# Fitting a minibinder to a ricin B lectin domain

How do you grip a surface where strands and loops put greasy side chains right beside polar groups? A binder has to cover the former while giving the latter partners to replace the water they lose. Here that surface belongs to a ricin B lectin domain-containing protein from Flavobacteriaceae. All structures and binding outcomes below are computed, not measured.

The target, possibly one domain of the full protein: MKTTNLIIKAFNDTNYCWEAFPSTKNEEIAMNTYDPENQDQKWTIIDSKITINTKNQGAKVAESYPNNNRLETSNNHPNDVDQVFNFQHVKGQDSNVYFISCNTKNQGLLYVYGNSKNHQGIGLREYNHSDTELYWVIE

The starting 71-residue minibinder: MKKYRFTKKSADGETKKEFDTYEEAYAYAKKVVPPSPDIDFPPKENKLPETSVYQYDENGNPVTYSIKKLD

Co-folded model of the target and the binder:
């Protein structure tokens, strides 16, 4: 079982996966075309945090910013609940298909979605079982 | 040495049980976790170190079940 170098792919189009953009203004996490050589697409899940060793900015973690409807890379803060994520298997799908959620400090339980129309945006929204933008293939 | 831990966390506290294999942990979870239409534990061993199922008890209190790989 692999716990490092995980690729988090959009269920609706597995050509796209999470990528960290830690050098941009917002340091956002967004989707981009899968590239097996891209270090900024390789995540480690440990202690309920989604961590990455970025190419140019070093070690970061994913953080929920519900007011801005996005995920960002941030420095690790051990007590920051917005950096703690839950992984729940989507019933009826392959064993590597999950919901990813966060009990956000200010907006409660929200789920990570990937915008299937633009293939770029990652955001947070309330649970909807039928919303396949909430499904992630983690491999 | 046990390789997987099932945990139930509720308003009443936390209980744990450990297993040698994922298949044993999964079978135990299927026995004790109330069925849900949307979410279950993966039927086969998976790549994540921990997966969870959120539910609610009869009184509306949250209950979290998890399977965690110990090594």

Every mutation is made in the binder, and each mutant is compared with the baseline, meaning the best design so far.

## 1. Y to L at position 54

With Y to L at position 54, the complex is predicted to form more readily. On the binder's third strand, Y54 hydrogen-bonds to target N86 and rests against N86 and Q88. Leucine only grazes target Q88 and L109, so the contacts don't explain the gain, though a smaller side chain may fit more easily. L54 joins the baseline.

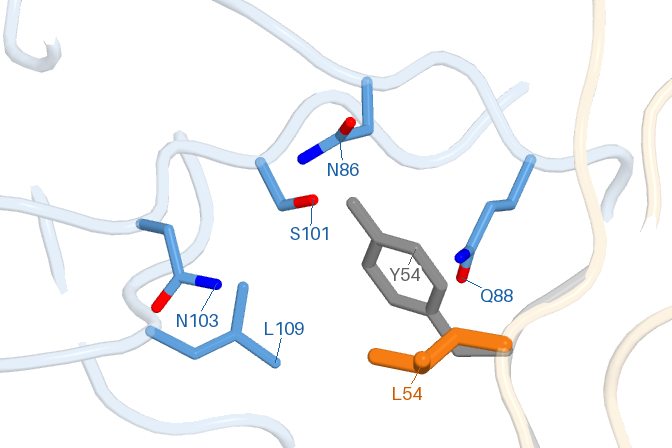
Y to L at position 54, with the old side chain gray, the new one orange, and target N86, Q88, S101, N103 and L109 blue. These views use one predicted model apiece and draw its polar contacts as dashes; the description keeps to bonds found in a majority of the models.

## 2. P to Q at position 43

P to Q at position 43 is computed to reduce affinity. The loop proline sits against target S95, which glutamine hardly reaches. Proline also restricts the backbone, so the mutation may cost both a small contact and some loop stiffness.

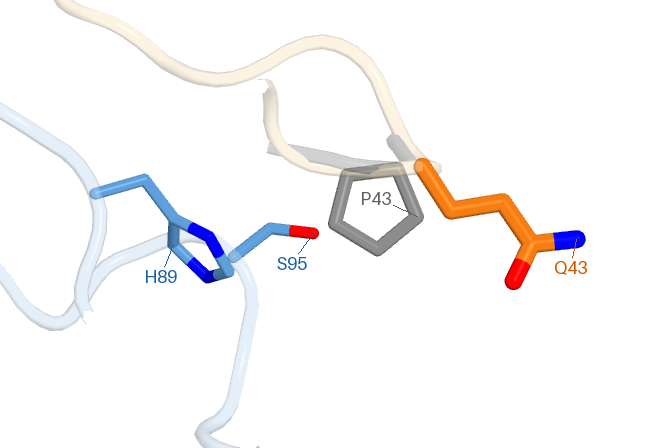
P to Q at position 43, beside target H89 and S95.

## 3. D to L at position 38

The mutant with D to L at position 38 is predicted to bind far more weakly than the baseline. In the binder's loop, D38 pairs its backbone with that of target K91, hydrogen-bonds to target Y127, and lies against Y127 and H129. With leucine, the binder cannot be placed reliably. A carboxylate plausibly suits this lysine, tyrosine and histidine neighborhood much better than a hydrocarbon does.

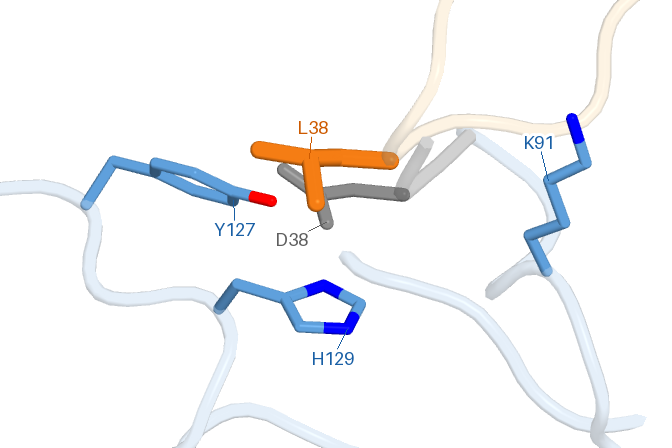
D to L at position 38, with target K91, Y127 and H129.

## 4. L to S at position 48

Mutate L to S at position 48 and the modelled grip loosens sharply. This loop leucine nestles against target F87, Y98 and I138, a largely hydrophobic patch. The serine mutant has no dependable binding geometry, probably because a short, polar side chain cannot cover that patch.

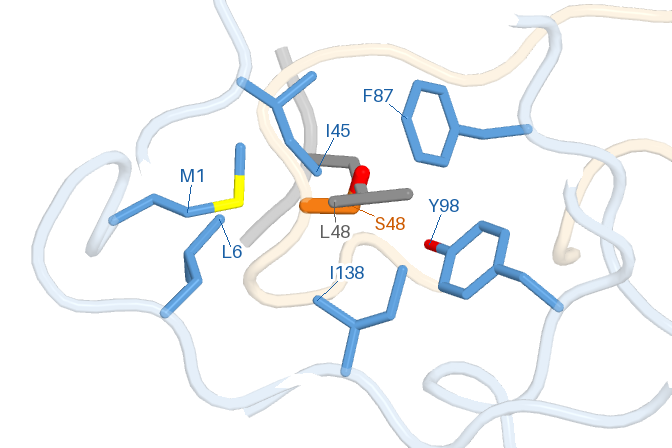
L to S at position 48, among target residues including F87, Y98 and I138.

## 5. E to Y at position 50

After E to Y at position 50, the complex is expected to form less readily. E50, on the binder's third strand, only brushes target S48 and F87, and tyrosine finds no lasting partner. Binder D38 also loses its contact with target H129, and binder P49 with target I45, suggesting that the ring disturbs how the binder sits.

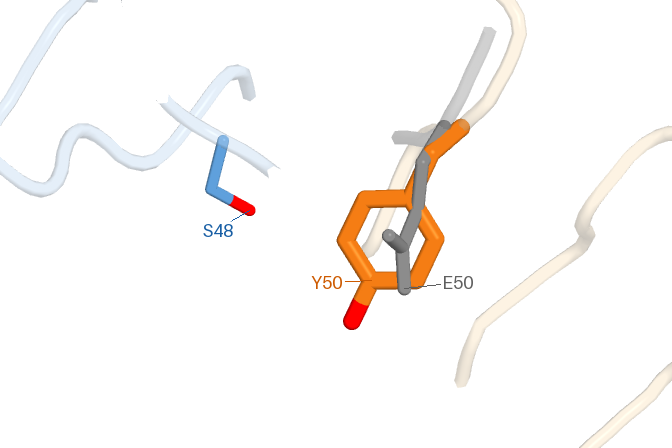
E to Y at position 50, near target S48.

## 6. S to T at position 36

S to T at position 36 is predicted to be a strongly affinity-reducing mutation. The loop serine makes a backbone hydrogen bond to target K91. Threonine keeps only a glancing contact there, and binder K47 comes away from target E139. An extra methyl sounds harmless, but branching next to the backbone may change the loop shape that the bond requires.

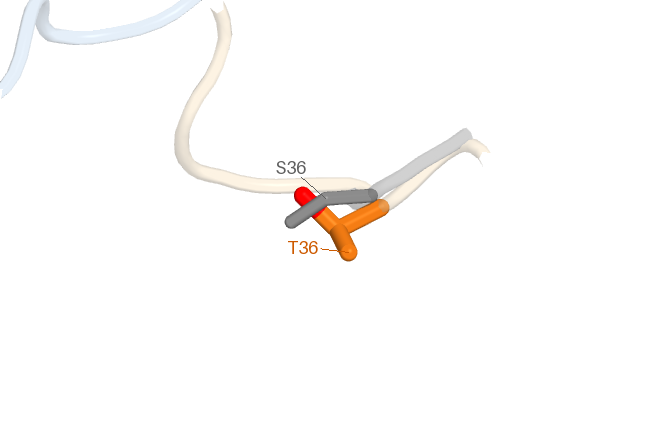
S to T at position 36, with no target residue close enough to be drawn.

## 7. K to R at position 69

K to R at position 69 gives a stronger predicted binder than the baseline. From the binder's fourth strand, both side chains lean on target M1, so no new contact accounts for the difference. Arginine keeps the positive charge, and its broad, flat guanidinium group may offer a better packing surface. R69 is carried forward alongside L54.

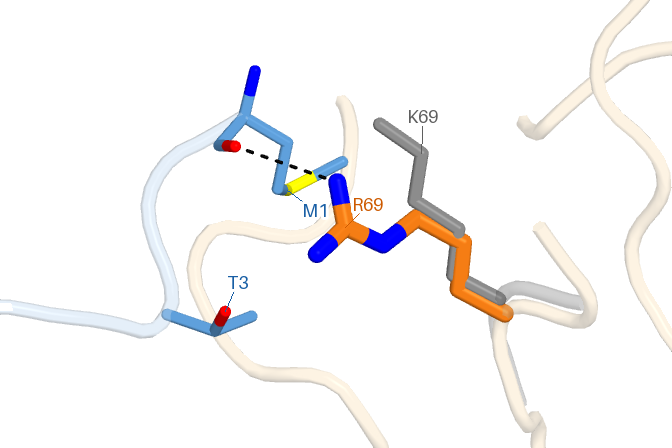
K to R at position 69, with target M1 and T3.

## 8. L to F at position 48

Changing L to F at position 48 greatly loosens the computed grip. Phenylalanine retains leucine's contacts with target F87, Y98 and I138 and adds I45, while binder N46 gains a hydrogen bond to the backbone of target S95. Those additions don't explain the loss. Taken with the serine result, it suggests that this patch needs leucine's size and shape as well as its greasiness.

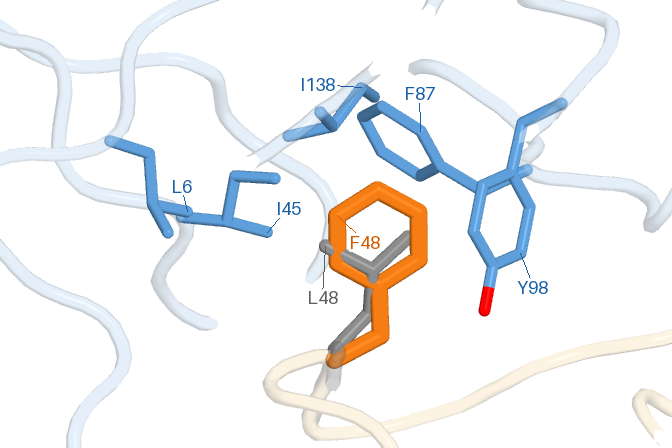
L to F at position 48, among target L6, I45, F87, Y98 and I138.

## 9. P to Y at position 49

If the binder takes P to Y at position 49, the complex is predicted to form less readily. In the current baseline, this loop proline rests on target T3 and I45, whereas tyrosine makes no persistent contact. Binder N46 picks up packing with target Y98, and binder L48 with target I45, but these apparently cannot replace proline's compact fit just before the strand.

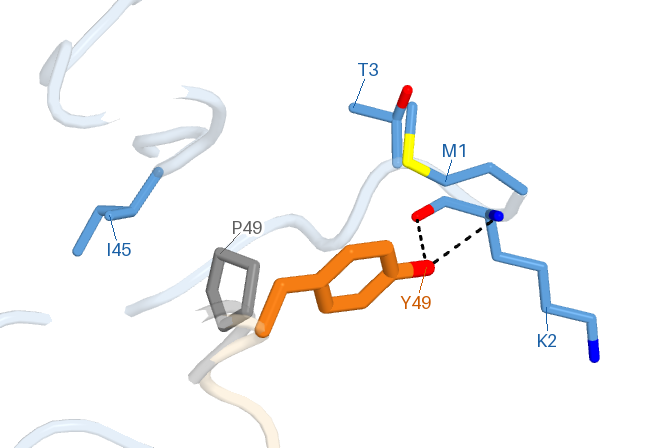
P to Y at position 49, with target M1, K2, T3 and I45.

## 10. Y to R at position 4

Y to R at position 4 cuts predicted affinity substantially. Y4, on the binder's first strand, has no stable target contact, and arginine merely skims target M1.

The larger changes are elsewhere. Binder D40 loses a hydrogen bond to target H89, and binder P42 leaves target H89 and S95. Binder P43 and N46 engage that histidine instead, while binder K47 pairs backbones with target K2. The tyrosine may therefore support the fold that positions the binding loop.

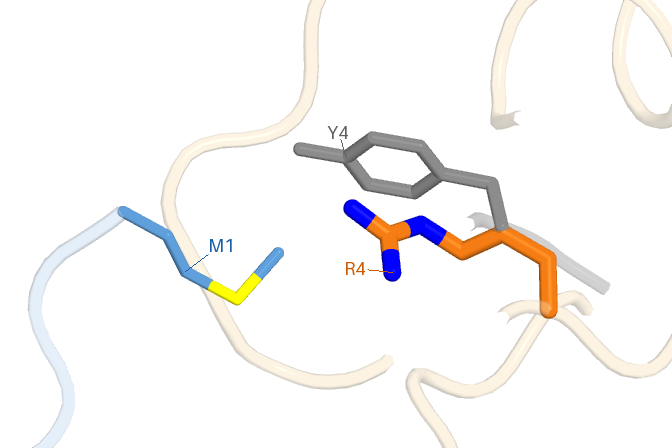
Y to R at position 4, near target M1.

## 11. L to R at position 48

With L to R at position 48, the binder is expected to be far weaker than the baseline. Leucine's fit against target F87, Y98 and I138 gives way to a complex with no well-defined arrangement. Burying a charge among those side chains is probably costly. Small polar, aromatic and charged replacements have now all fared much worse than leucine.

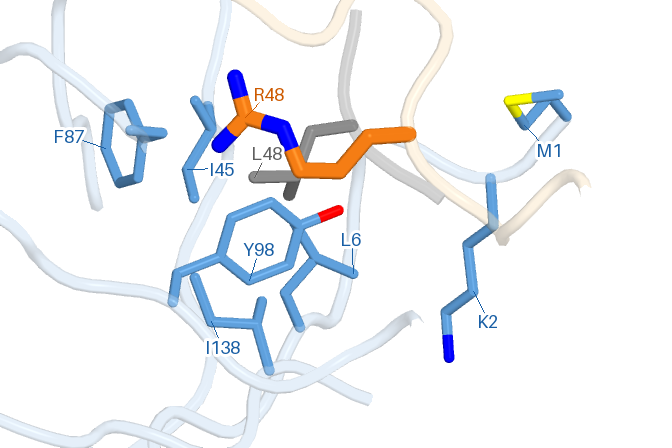
L to R at position 48, with target residues including I45, F87, Y98 and I138.

## 12. V to T at position 53

Swap V to T at position 53 and the predicted hold slackens considerably. Both residues make only marginal contact with target Q88, so the interface offers no clear explanation. Threonine has nearly valine's shape but trades a methyl for a hydroxyl, which might unsettle the third strand's packing within the binder.

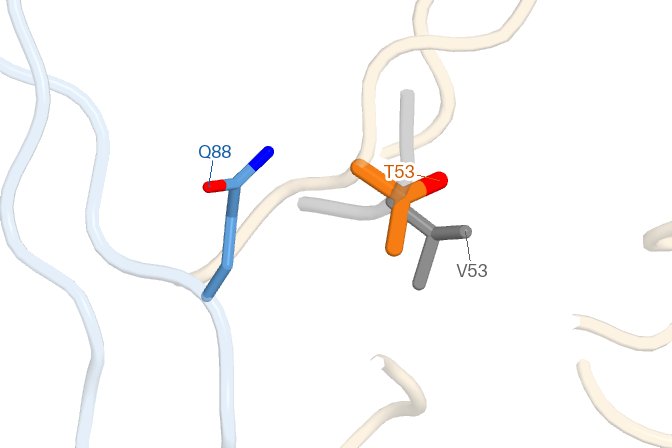
V to T at position 53, beside target Q88.

## 13. F to G at position 41

F to G at position 41 yields a complex computed to form far less readily. The phenylalanine scarcely meets target H89, yet the glycine mutant has no trustworthy placement on the target. Removing the ring and freeing the backbone probably deprives the binder's loop of internal support.

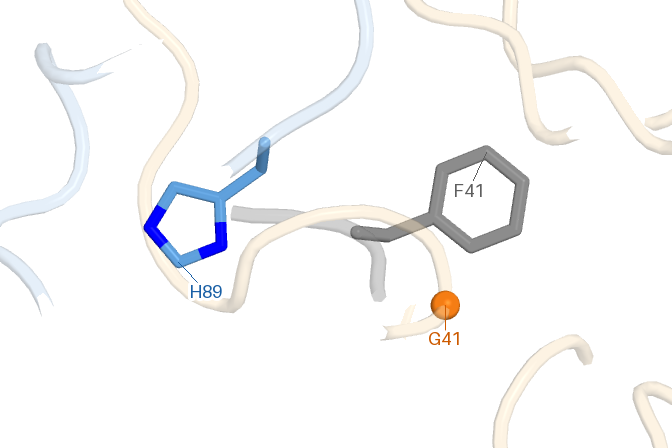
F to G at position 41, laid onto the baseline's pose near target H89.

## 14. K to Y at position 44

K to Y at position 44 lowers the modelled affinity. Lysine and tyrosine make the same backbone hydrogen bond from the loop to target S95, leaving the decline unexplained by contacts. A flexible, charged side chain may simply suit this spot better than a bulky ring.

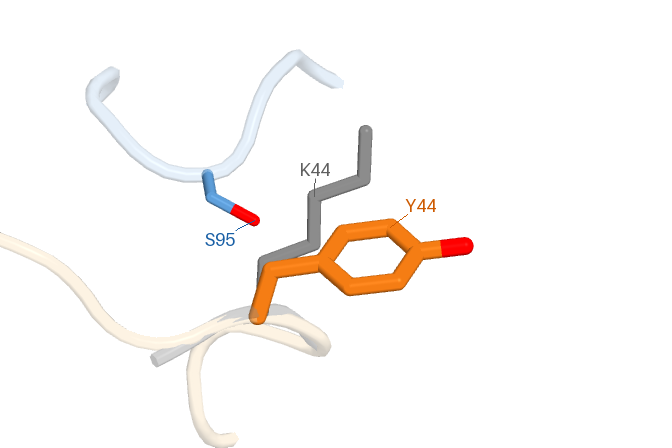
K to Y at position 44, beside target S95.

## 15. D to F at position 40

The mutant carrying D to F at position 40 is a much weaker binder than the baseline in the predictions. Binder D40 ties the loop to target H89 through backbone pairing and further hydrogen bonding, and also lies against target K91. With phenylalanine, no convincing bound arrangement emerges. The ring cannot reproduce aspartate's polar interactions and may crowd the backbone pairing.

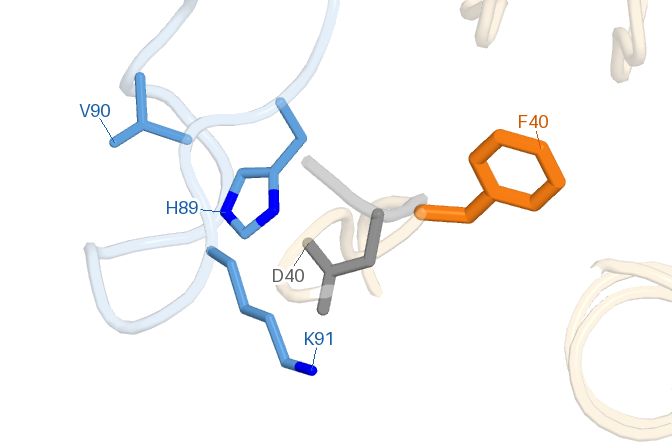
D to F at position 40, superimposed on the baseline's pose with target H89, V90 and K91.

## 16. D to T at position 38

Mutating D to T at position 38 leaves the expected grip much looser. Threonine preserves the backbone pairing with target K91, the hydrogen bond to Y127 and the contact with H129. Packing against target Y127 disappears, while binder P49 gains contact with target M1. Since leucine also fares badly here, the likely requirement is aspartate's charge or shape, beyond hydrogen bonding alone.

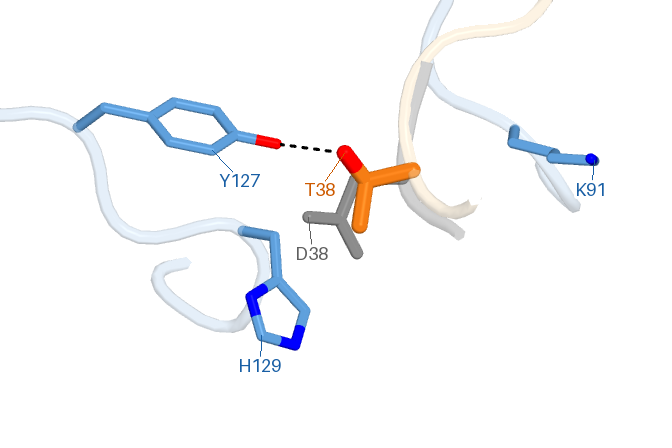
D to T at position 38, with target K91, Y127 and H129.

## 17. S to Q at position 52

Given S to Q at position 52, the complex is predicted to form more readily. Serine pairs the backbone of the binder's third strand with target F87. Glutamine keeps that pairing, adds a hydrogen bond to the same residue's backbone and lies against target N86.

Nearby, binder L54 now packs against target N86 and Q88 and makes a backbone hydrogen bond to Q88, although binder P43 loses target S95. The longer amide side chain appears to seat this strand more closely. Q52 enters the baseline.

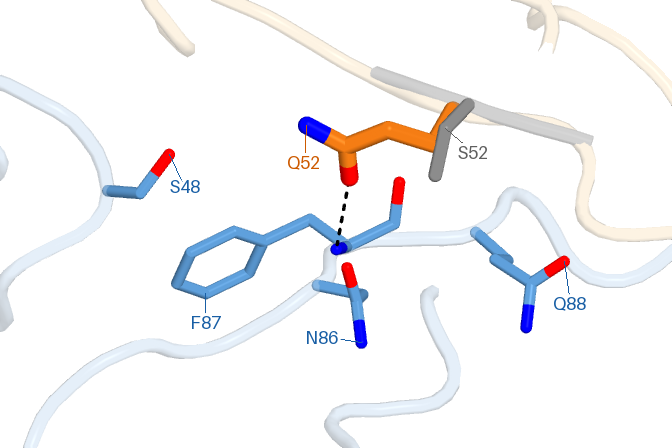
S to Q at position 52, with target S48, N86, F87 and Q88.

## What this target wants from a binder

The best design combines Y to L at position 54, K to R at position 69 and S to Q at position 52. It is predicted to bind far better than the start, with a confidently modelled interface.

Its sequence: MKKYRFTKKSADGETKKEFDTYEEAYAYAKKVVPPSPDIDFPPKENKLPETQVLQYDENGNPVTYSIKRLD

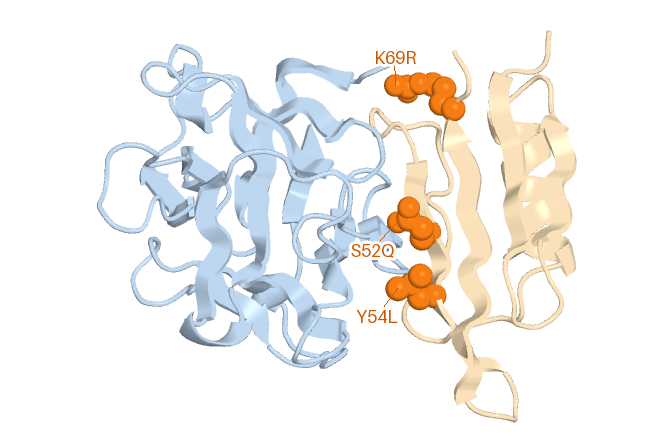
The final complex, with the target pale blue, the binder pale orange and the side chains that differ from the start as orange spheres.

In the binder's loop, the predictions favor serine at 36 and aspartates at 38 and 40, which together hydrogen-bond to target H89, K91 and Y127. They favor leucine at 48 against target F87, Y98 and I138, and compact proline at 49 against target I45. Binder I39, P42, N46, K47 and T51 also contact the target, but their alternatives are untested.

On the binder's strands, the preferred residues are a long, polar glutamine at 52 for target N86 and F87, and an aliphatic leucine at 54 for target N86, Q88 and L109. Arginine is favored at 69, where it rests on target M1 and, in the final complex, hydrogen-bonds to target T3.

The predictions argue against replacing the binder's loop aspartates or L48, adding a branch at 36, or putting tyrosine at 44, 49 or 50. They also favor keeping binder Y4, F41, P43 and V53, which make little contact in the final complex but may hold the binding surface in shape.